# Nanobody mutants against an archaeal DUF2769 protein

The starting design was a nanobody (VHH) modelled against a patch of loops and helices on an archaeal DUF2769 domain-containing protein.

Starting design: QVQLQESGGGLVQPGGSLRLSCAASGFTLSDYGMSWVRQAPGEGREWVSDIYPGVTELFYADSVKGRFTIARDNVKNTLYLLMDSLKSDDTAVYYCARLSLERDSSGRLTYHWGQGTQVTVSS

Target: MDKFEDKCTNLKGMDDQERTGNVEEMEKKCICPDCPTYNSCASSNKEYLYCFKGGSPCITDKKRCICPDCPVYESSGLRNVFYCINGSEAEIRDSH

Predicted structure:
Amino acid sequence: MDKFEDKCTNLKGMDDQERTGNVEEMEKKCICPDCPTYNSCASSNKEYLYCFKGGSPCITDKKRCICPDCPVYESSGLRNVFYCINGSEAEIRDSH
Amino acid sequence: QVQLQESGGGLVQPGGSLRLSCAASGFTLSDYGMSWVRQAPGEGREWVSDIYPGVTELFYADSVKGRFTIARDNVKNTLYLLMDSLKSDDTAVYYCARLSLERDSSGRLTYHWGQGTQVTVSS
Repeated sequence: MDKFEDKCTNLKGMDDQERTGNVEEMEKKCICPDCPTYNSCASSNKEYLYCFKGGSPCITDKKRCICPDCPVYESSGLRNVFYCINGSEAEIRDSH
Repeated sequence: QVQLQESGGGLVQPGGSLRLSCAASGFTLSDYGMSWVRQAPGEGREWVSDIYPGVTELFYADSVKGRFTIARDNVKNTLYLLMDSLKSDDTAVYYCARLSLERDSSGRLTYHWGQGTQVTVSS
């Protein structure tokens, strides 16, 4: 079981309040708002954590990806890119 | 202490080639995402290319795709930009950069920058 699978198992085992707190901590570290691909639609809807929450309804145009530099990426054992377009890590892993 | 030093710039004719180097010290280059960014006279900075550890995909601005190649040499701790089919529009100071994740006073993420190397493409 890799670091991402461990993290998902741990989040699943949490109660709702504890899980919400963990998601909020990840949102604080999220750098999606600083990404060139992040647009004004995403900003207005306060979108974060595409890597866990899934793809953006706002984002269709690929520009540049900074996800591999994100603290959440490293701490969560992520290995894909363009989550804002392609979906979450879990969804990407499931589609193959 | 993070330090980046670019070299390899110069004067070249259109259609020519150059290889830029970025020597890194104070960190292991292969552990971090690295970027090339350029700035033409009187213009803002333009992103050129990215390379990331553990990610096979290389990233390029549309204006340089098919002509430029980003690469690194982990033994020399050096980042490269191989530039082919150069055009006058490629004239700029070229910088290598590493995202620092520290934020400046306006809340923007900061970068570690080199001093830059001048590339001039003219006939």

Residues are numbered sequentially along each chain, without an antibody scheme. The binder's S35, W47 and D50 surrounded target R64, providing a hydrogen bond, packing and a salt bridge, respectively. In CDR2, Y52 hydrogen-bonded to the target backbone at C65, while V55 and F59 together covered target P68, V81 and F82. CDR3 laid leucines against target I31, D34, D69 and P71, and its R103 paired with target D34.

All structures and effects on binding were predicted by computer, and none was measured. Each mutant was built from the running best and ranked against it. Mutations always refer to the binder.

## 1. V55Y+L101N+R103F

V55 had rested on target P68 and V81, L101 on target I31 and P71, and R103 had formed the salt bridge to target D34. The mutant ranked worse than the starting design and could not be placed reliably. Losing both a charge pair and a hydrophobic side chain may have contributed.

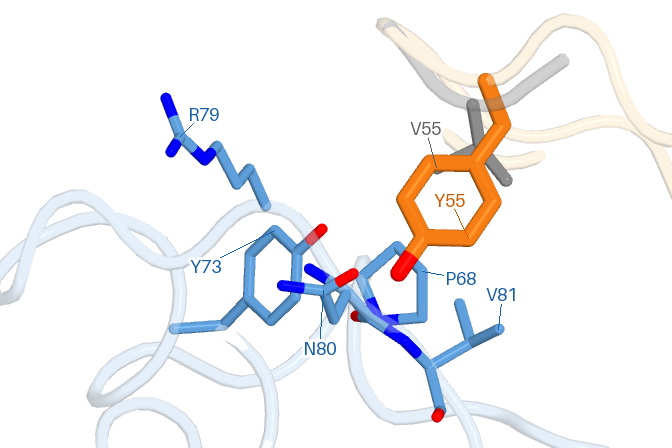
V55Y laid onto the earlier pose near target P68, Y73 and V81, with the old side chain gray, the new one orange and target residues blue. Each close-up shows one of several predicted models, with close polar atoms joined by dashes; some don't hold up in repeat predictions, and the text doesn't count them.

## 2. Y52L+L99I+L101R

Besides its bond to target C65, Y52 had touched target P68 and D69. In CDR3, L99 had met target D69, and L101 target I31 and P71. This combination ranked worse. Its pose was uncertain, but leucine cannot replace tyrosine's hydrogen bond, which offered one possible explanation.

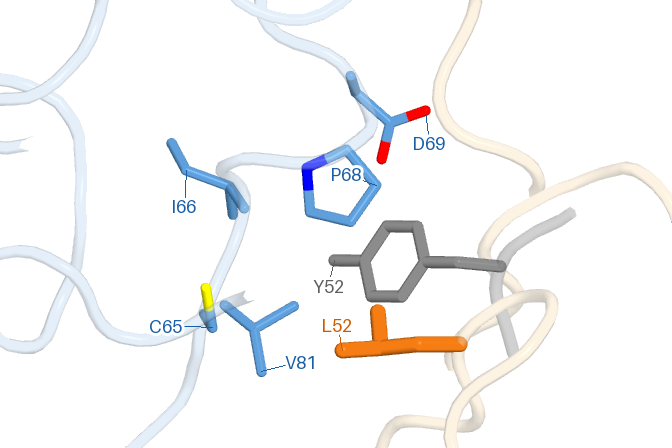
Y52L beside target C65, P68 and D69.

## 3. Y52H+Y111N

Y52 had lain along target C65, P68 and D69, while Y111 in CDR3 had only grazed target R64. The pair ranked worse, with no dependable pose. Both replacements can form hydrogen bonds, but they are shorter than tyrosine and may not have reached the same partners.

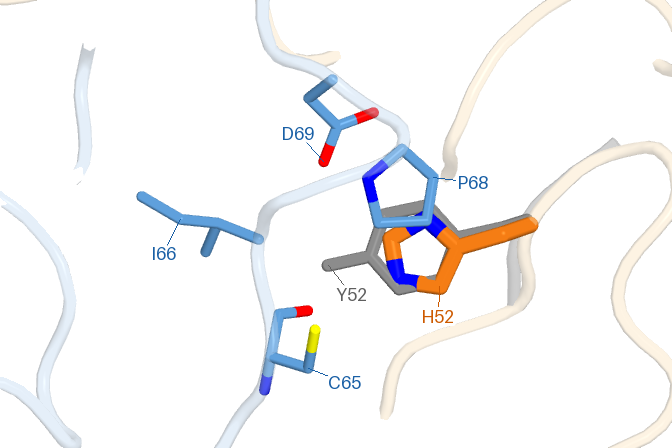
Y52H with target C65, I66, P68 and D69.

## 4. L101I+R103K

These CDR3 residues had contacted target I31 and P71 (L101) and target D34 (R103). The mutant ranked worse, leaving the starting design as the running best. Its placement was unresolved. Since hydrophobicity and charge were preserved, side-chain shape or reach probably mattered at one or both positions.

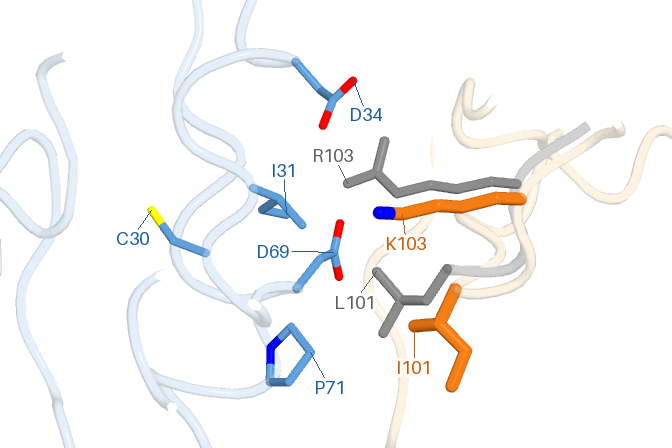
L101I+R103K laid onto the earlier pose, near target I31, D34 and P71.

## 5. G33S+D50Q

G33 in CDR1 had made slight contact with target D69, and D50 in CDR2 had paired with target R64. The mutant ranked far better and became the running best.

S33 made a backbone hydrogen bond with target D69. Q50 lay against target R64 and hydrogen-bonded to both it and the C65 backbone. Nearby, Y52 settled against target C65, P53 met target P68, and E57 gained a salt bridge to target K62. The S35 bond to target R64 was lost, as were the contacts of Y52 with target D69 and V55 with target P68. A better-seated CDR2 may explain the gain, though neither mutation was tested alone.

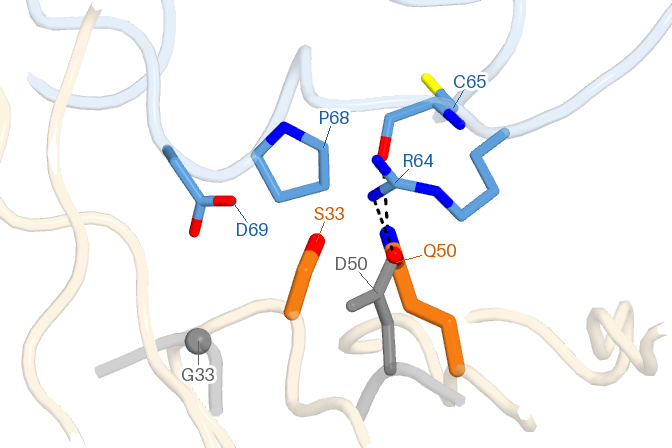
G33S+D50Q with target R64, C65, P68 and D69.

## 6. S33R+L101R

S33 had held the backbone hydrogen bond with target D69, and L101 had covered target I31 and P71. The result ranked far worse, and no trustworthy pose emerged. Arginine may have been too large for position 33, close against the target loop, although its effect could not be separated from that of L101R.

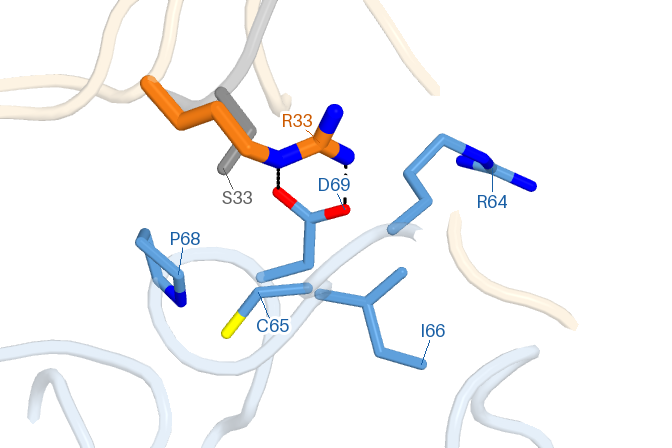
S33R near target R64, C65, P68 and D69.

## 7. P53E+R103K

P53 in CDR2 had rested against target P68, and R103 had paired with target D34. This mutant ranked far worse and lacked a reliable pose. Glutamate was plausibly a poor partner for a nonpolar proline ring, and lysine may have imperfectly replaced arginine's forked, charged tip.

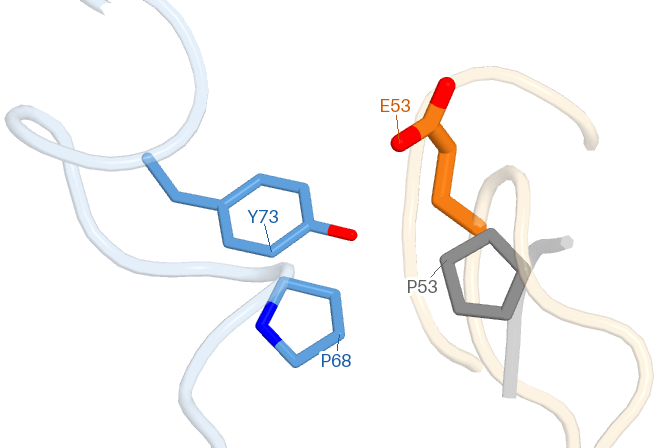
P53E beside target P68 and Y73.

## 8. D31K+Q50D

D31 in CDR1 had no consistent target contact, whereas Q50 had bonded to target R64 and the C65 backbone. The mutant ranked better, and both mutations were carried forward.

The restored D50 gave up the backbone bond but recovered the salt bridge to target R64, and S35 again hydrogen-bonded to that arginine. K31 found no steady partner, so any contribution was presumably indirect, perhaps through charge. Glutamine was evidently dispensable, hinting that G33S had mattered in mutant 5.

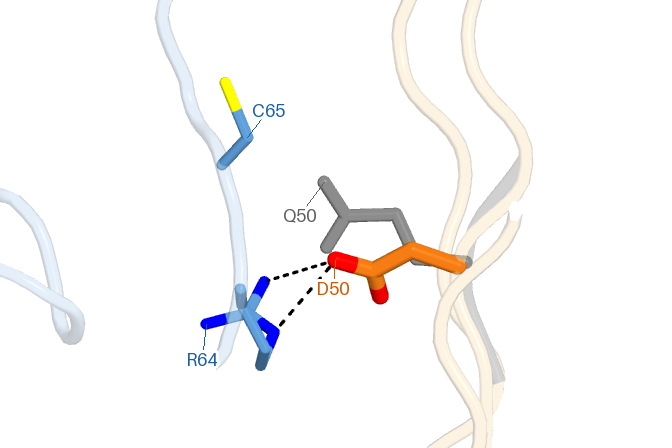
Q50D with target R64 and C65.

## 9. S33Y+R103E

Both residues had engaged target aspartates, S33 by a hydrogen bond to D69 and R103 by a salt bridge to D34. Together the mutations ranked far worse, with the binder's position uncertain. Tyrosine may have crowded the target loop, and glutamate would be expected to repel target D34.

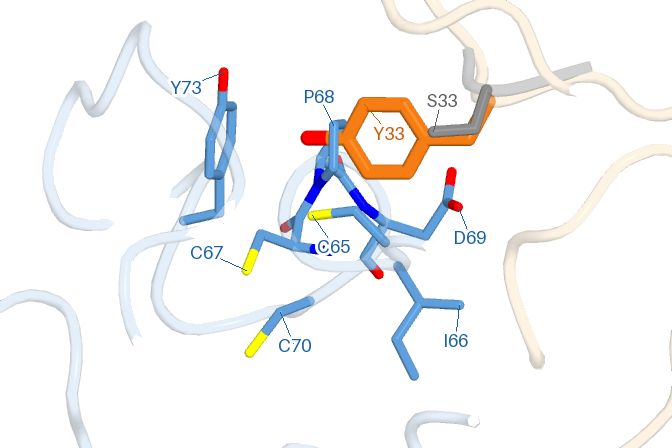
S33Y laid onto the earlier pose, near target C65, P68, D69 and Y73.

## 10. L101R+R108N+T110Y

Of these CDR3 residues, only L101 had a steady partner, target P71. The triple mutant ranked better and took over as the running best.

R101 lay along target D69, formed a salt bridge with it and hydrogen-bonded to the target backbone at P68. S33 lost its bond to target D69, and neither N108 nor Y110 made lasting contact. The new charge pair was a plausible source of the gain, though it was not isolated. The poorer rankings of mutants 2 and 6, which also contained L101R, may have reflected their other mutations or backgrounds.

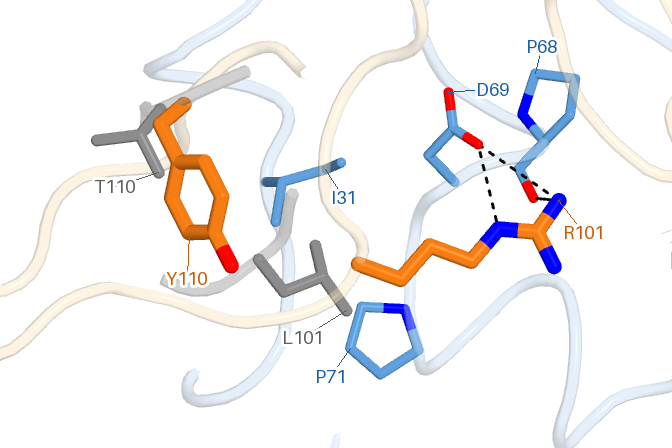
L101R+T110Y with target I31, P68, D69 and P71.

## 11. L58E+L99R+S100E

L99 had nestled against target I66 and D69, S100 had brushed target D69, and L58 in CDR2 had no regular partner. The mutant ranked far worse and gave no credible pose. Replacing the leucine beside hydrophobic target I66, or adding a negative charge near target D69, could each have been costly.

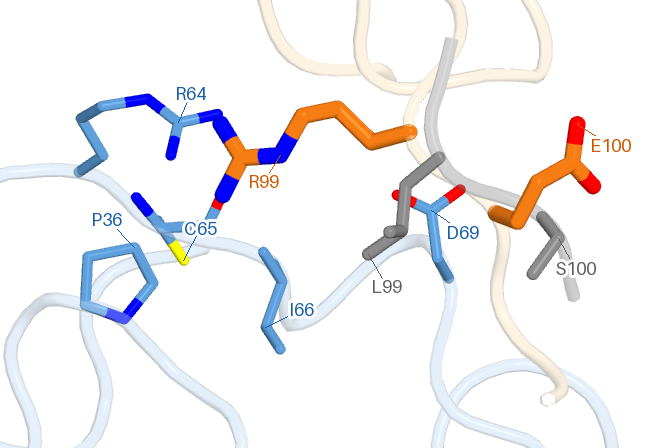
L99R+S100E laid onto the earlier pose, near target R64, I66 and D69.

## 12. M34L+T56P

Neither M34 in CDR1 nor T56 in CDR2 had consistently touched the target. The mutant ranked about the same and was not kept. The new residues also stayed out of the interface, which probably explained the tolerance.

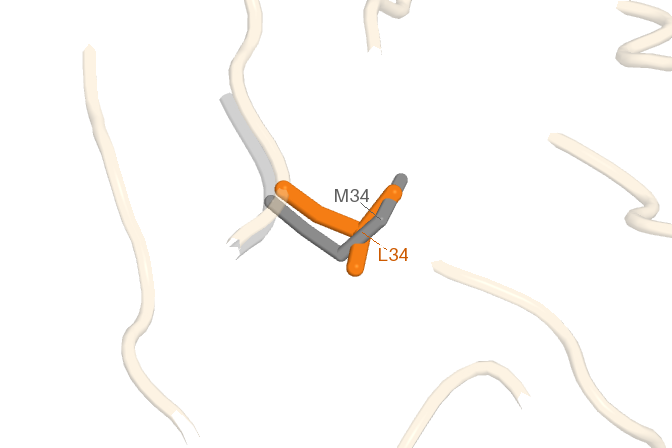
M34L, with no target residue close enough to be drawn.

## 13. S35L+G54Y

By this stage S35 only skimmed target R64, and G54 in CDR2 had no steady contact. The pair ranked worse.

L35 pressed against target R64, Y54 reached target Y73 and R79, and F59 met target F82. However, D50 lost its salt bridge to target R64, E57 left target V81, and F59 left target K63. The added packing apparently did not compensate, perhaps because leucine disturbed the arginine's polar surroundings.

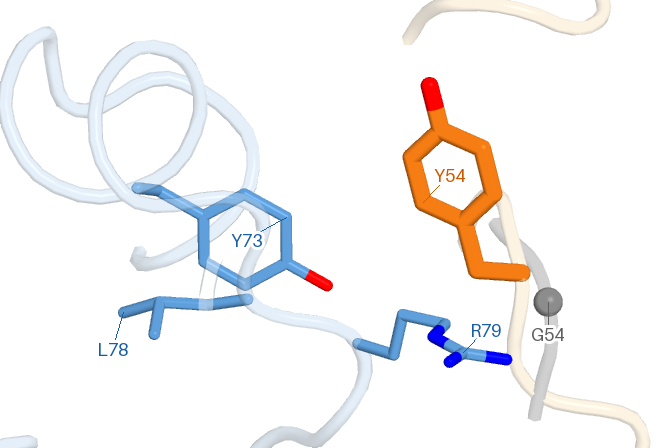
G54Y beside target Y73, L78 and R79.

## 14. S33R+P53M

S33 had lightly contacted target C65, P68 and D69, and P53 had leaned on target P68. This combination ranked far worse. There was no reliable pose to explain why, but the result was consistent with limited room at position 33 or a need for rigid proline at 53.

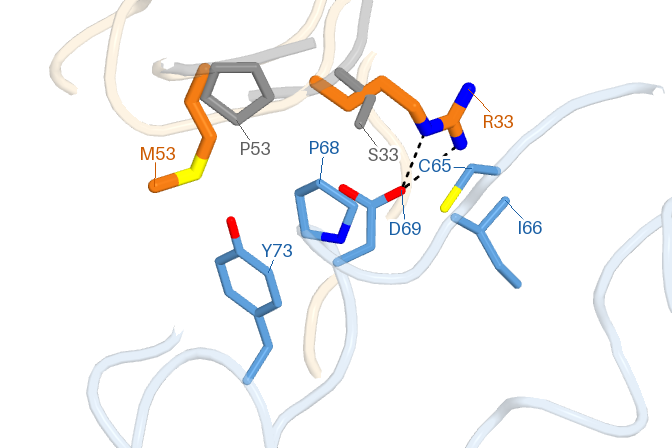
S33R+P53M with target C65, P68, D69 and Y73.

## 15. Y52F+L99R

Y52 had hydrogen-bonded to the backbone of target C65 and sat against target C65, V81 and F82. L99 had covered target I66 and D69. The mutant ranked far worse, its placement unclear. Phenylalanine lacks the hydroxyl for that bond, but L99R had also appeared in mutant 11, so either mutation could have been responsible.

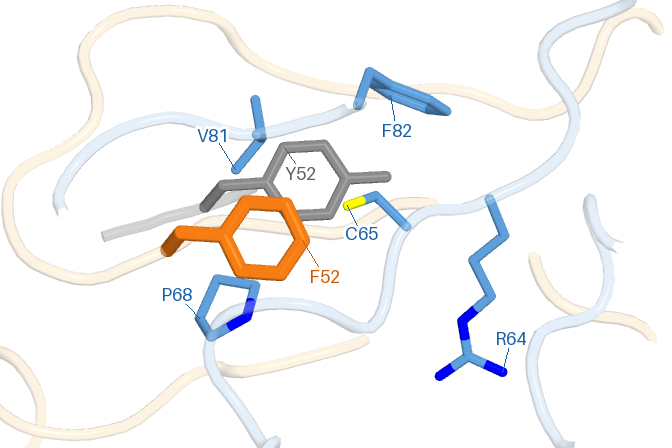
Y52F near target C65, V81 and F82.

## 16. S33G+G54R+Y110T

S33 had just reached target C65, P68 and D69, while G54 and Y110 had no lasting contacts. Against the running best, the mutant ranked far worse.

G33 grazed target D69, and R54 and T110 found no steady partners. The binder shifted, with Y52 trading its packing against target C65, V81 and F82 for target P68 and D69, and V55 returning to target P68. This resembled the starting arrangement, suggesting that S33 had helped to seat CDR2, although the other mutations could also have contributed.

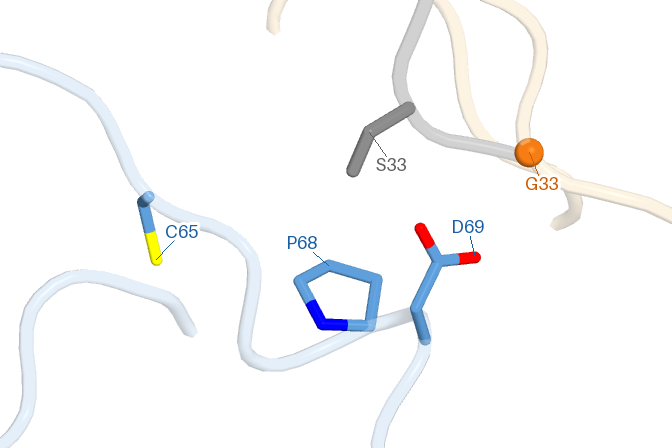
S33G with target C65, P68 and D69.

## The final design and what the predictions favored

Mutant 10 was the overall best, differing from the start by D31K+G33S+L101R+R108N+T110Y. It ranked far better than the starting design, and its interface was predicted with moderate confidence.

Final design: QVQLQESGGGLVQPGGSLRLSCAASGFTLSKYSMSWVRQAPGEGREWVSDIYPGVTELFYADSVKGRFTIARDNVKNTLYLLMDSLKSDDTAVYYCARLSRERDSSGNLYYHWGQGTQVTVSS

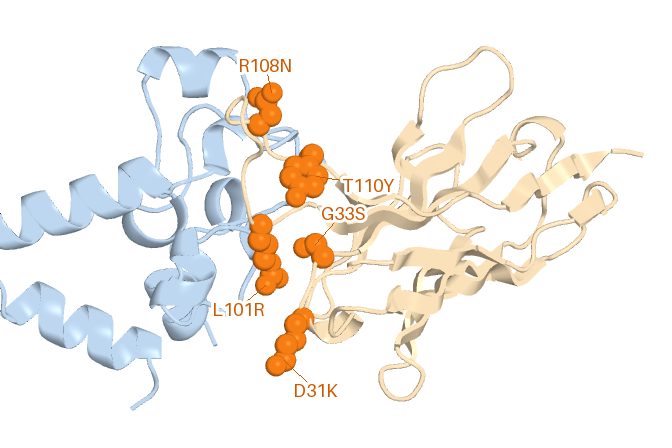
The final complex, with the target pale blue, the binder pale orange and side chains that differ from the start as orange spheres.

Because mutations were always combined, preferences at single positions remain inferences. The predictions favored matching the target's charges, with acidic D50 and E57 in CDR2 facing target R64 and K62, and arginines 101 and 103 in CDR3 facing target D69 and D34. The aromatic W47 and F59 also flanked target R64, and Y111 hydrogen-bonded to it.

Between these charge pairs, the predictions favored a close fit. Tyrosine at 52 offered a hydroxyl to the target's C65 backbone and a ring to its V81 and F82, with a small serine nearby at binder position 33. Nonpolar side chains completed the interface: P53 on target P68, V55 on target V81, L99 on target I66 and L109 on target I31.

The changes to avoid, as far as the predictions showed, were bulky residues or glycine at 33, replacement of Y52, P53 or R103 (even by lysine), arginine at 99, and extra packing gained at the expense of the salt bridge to target R64.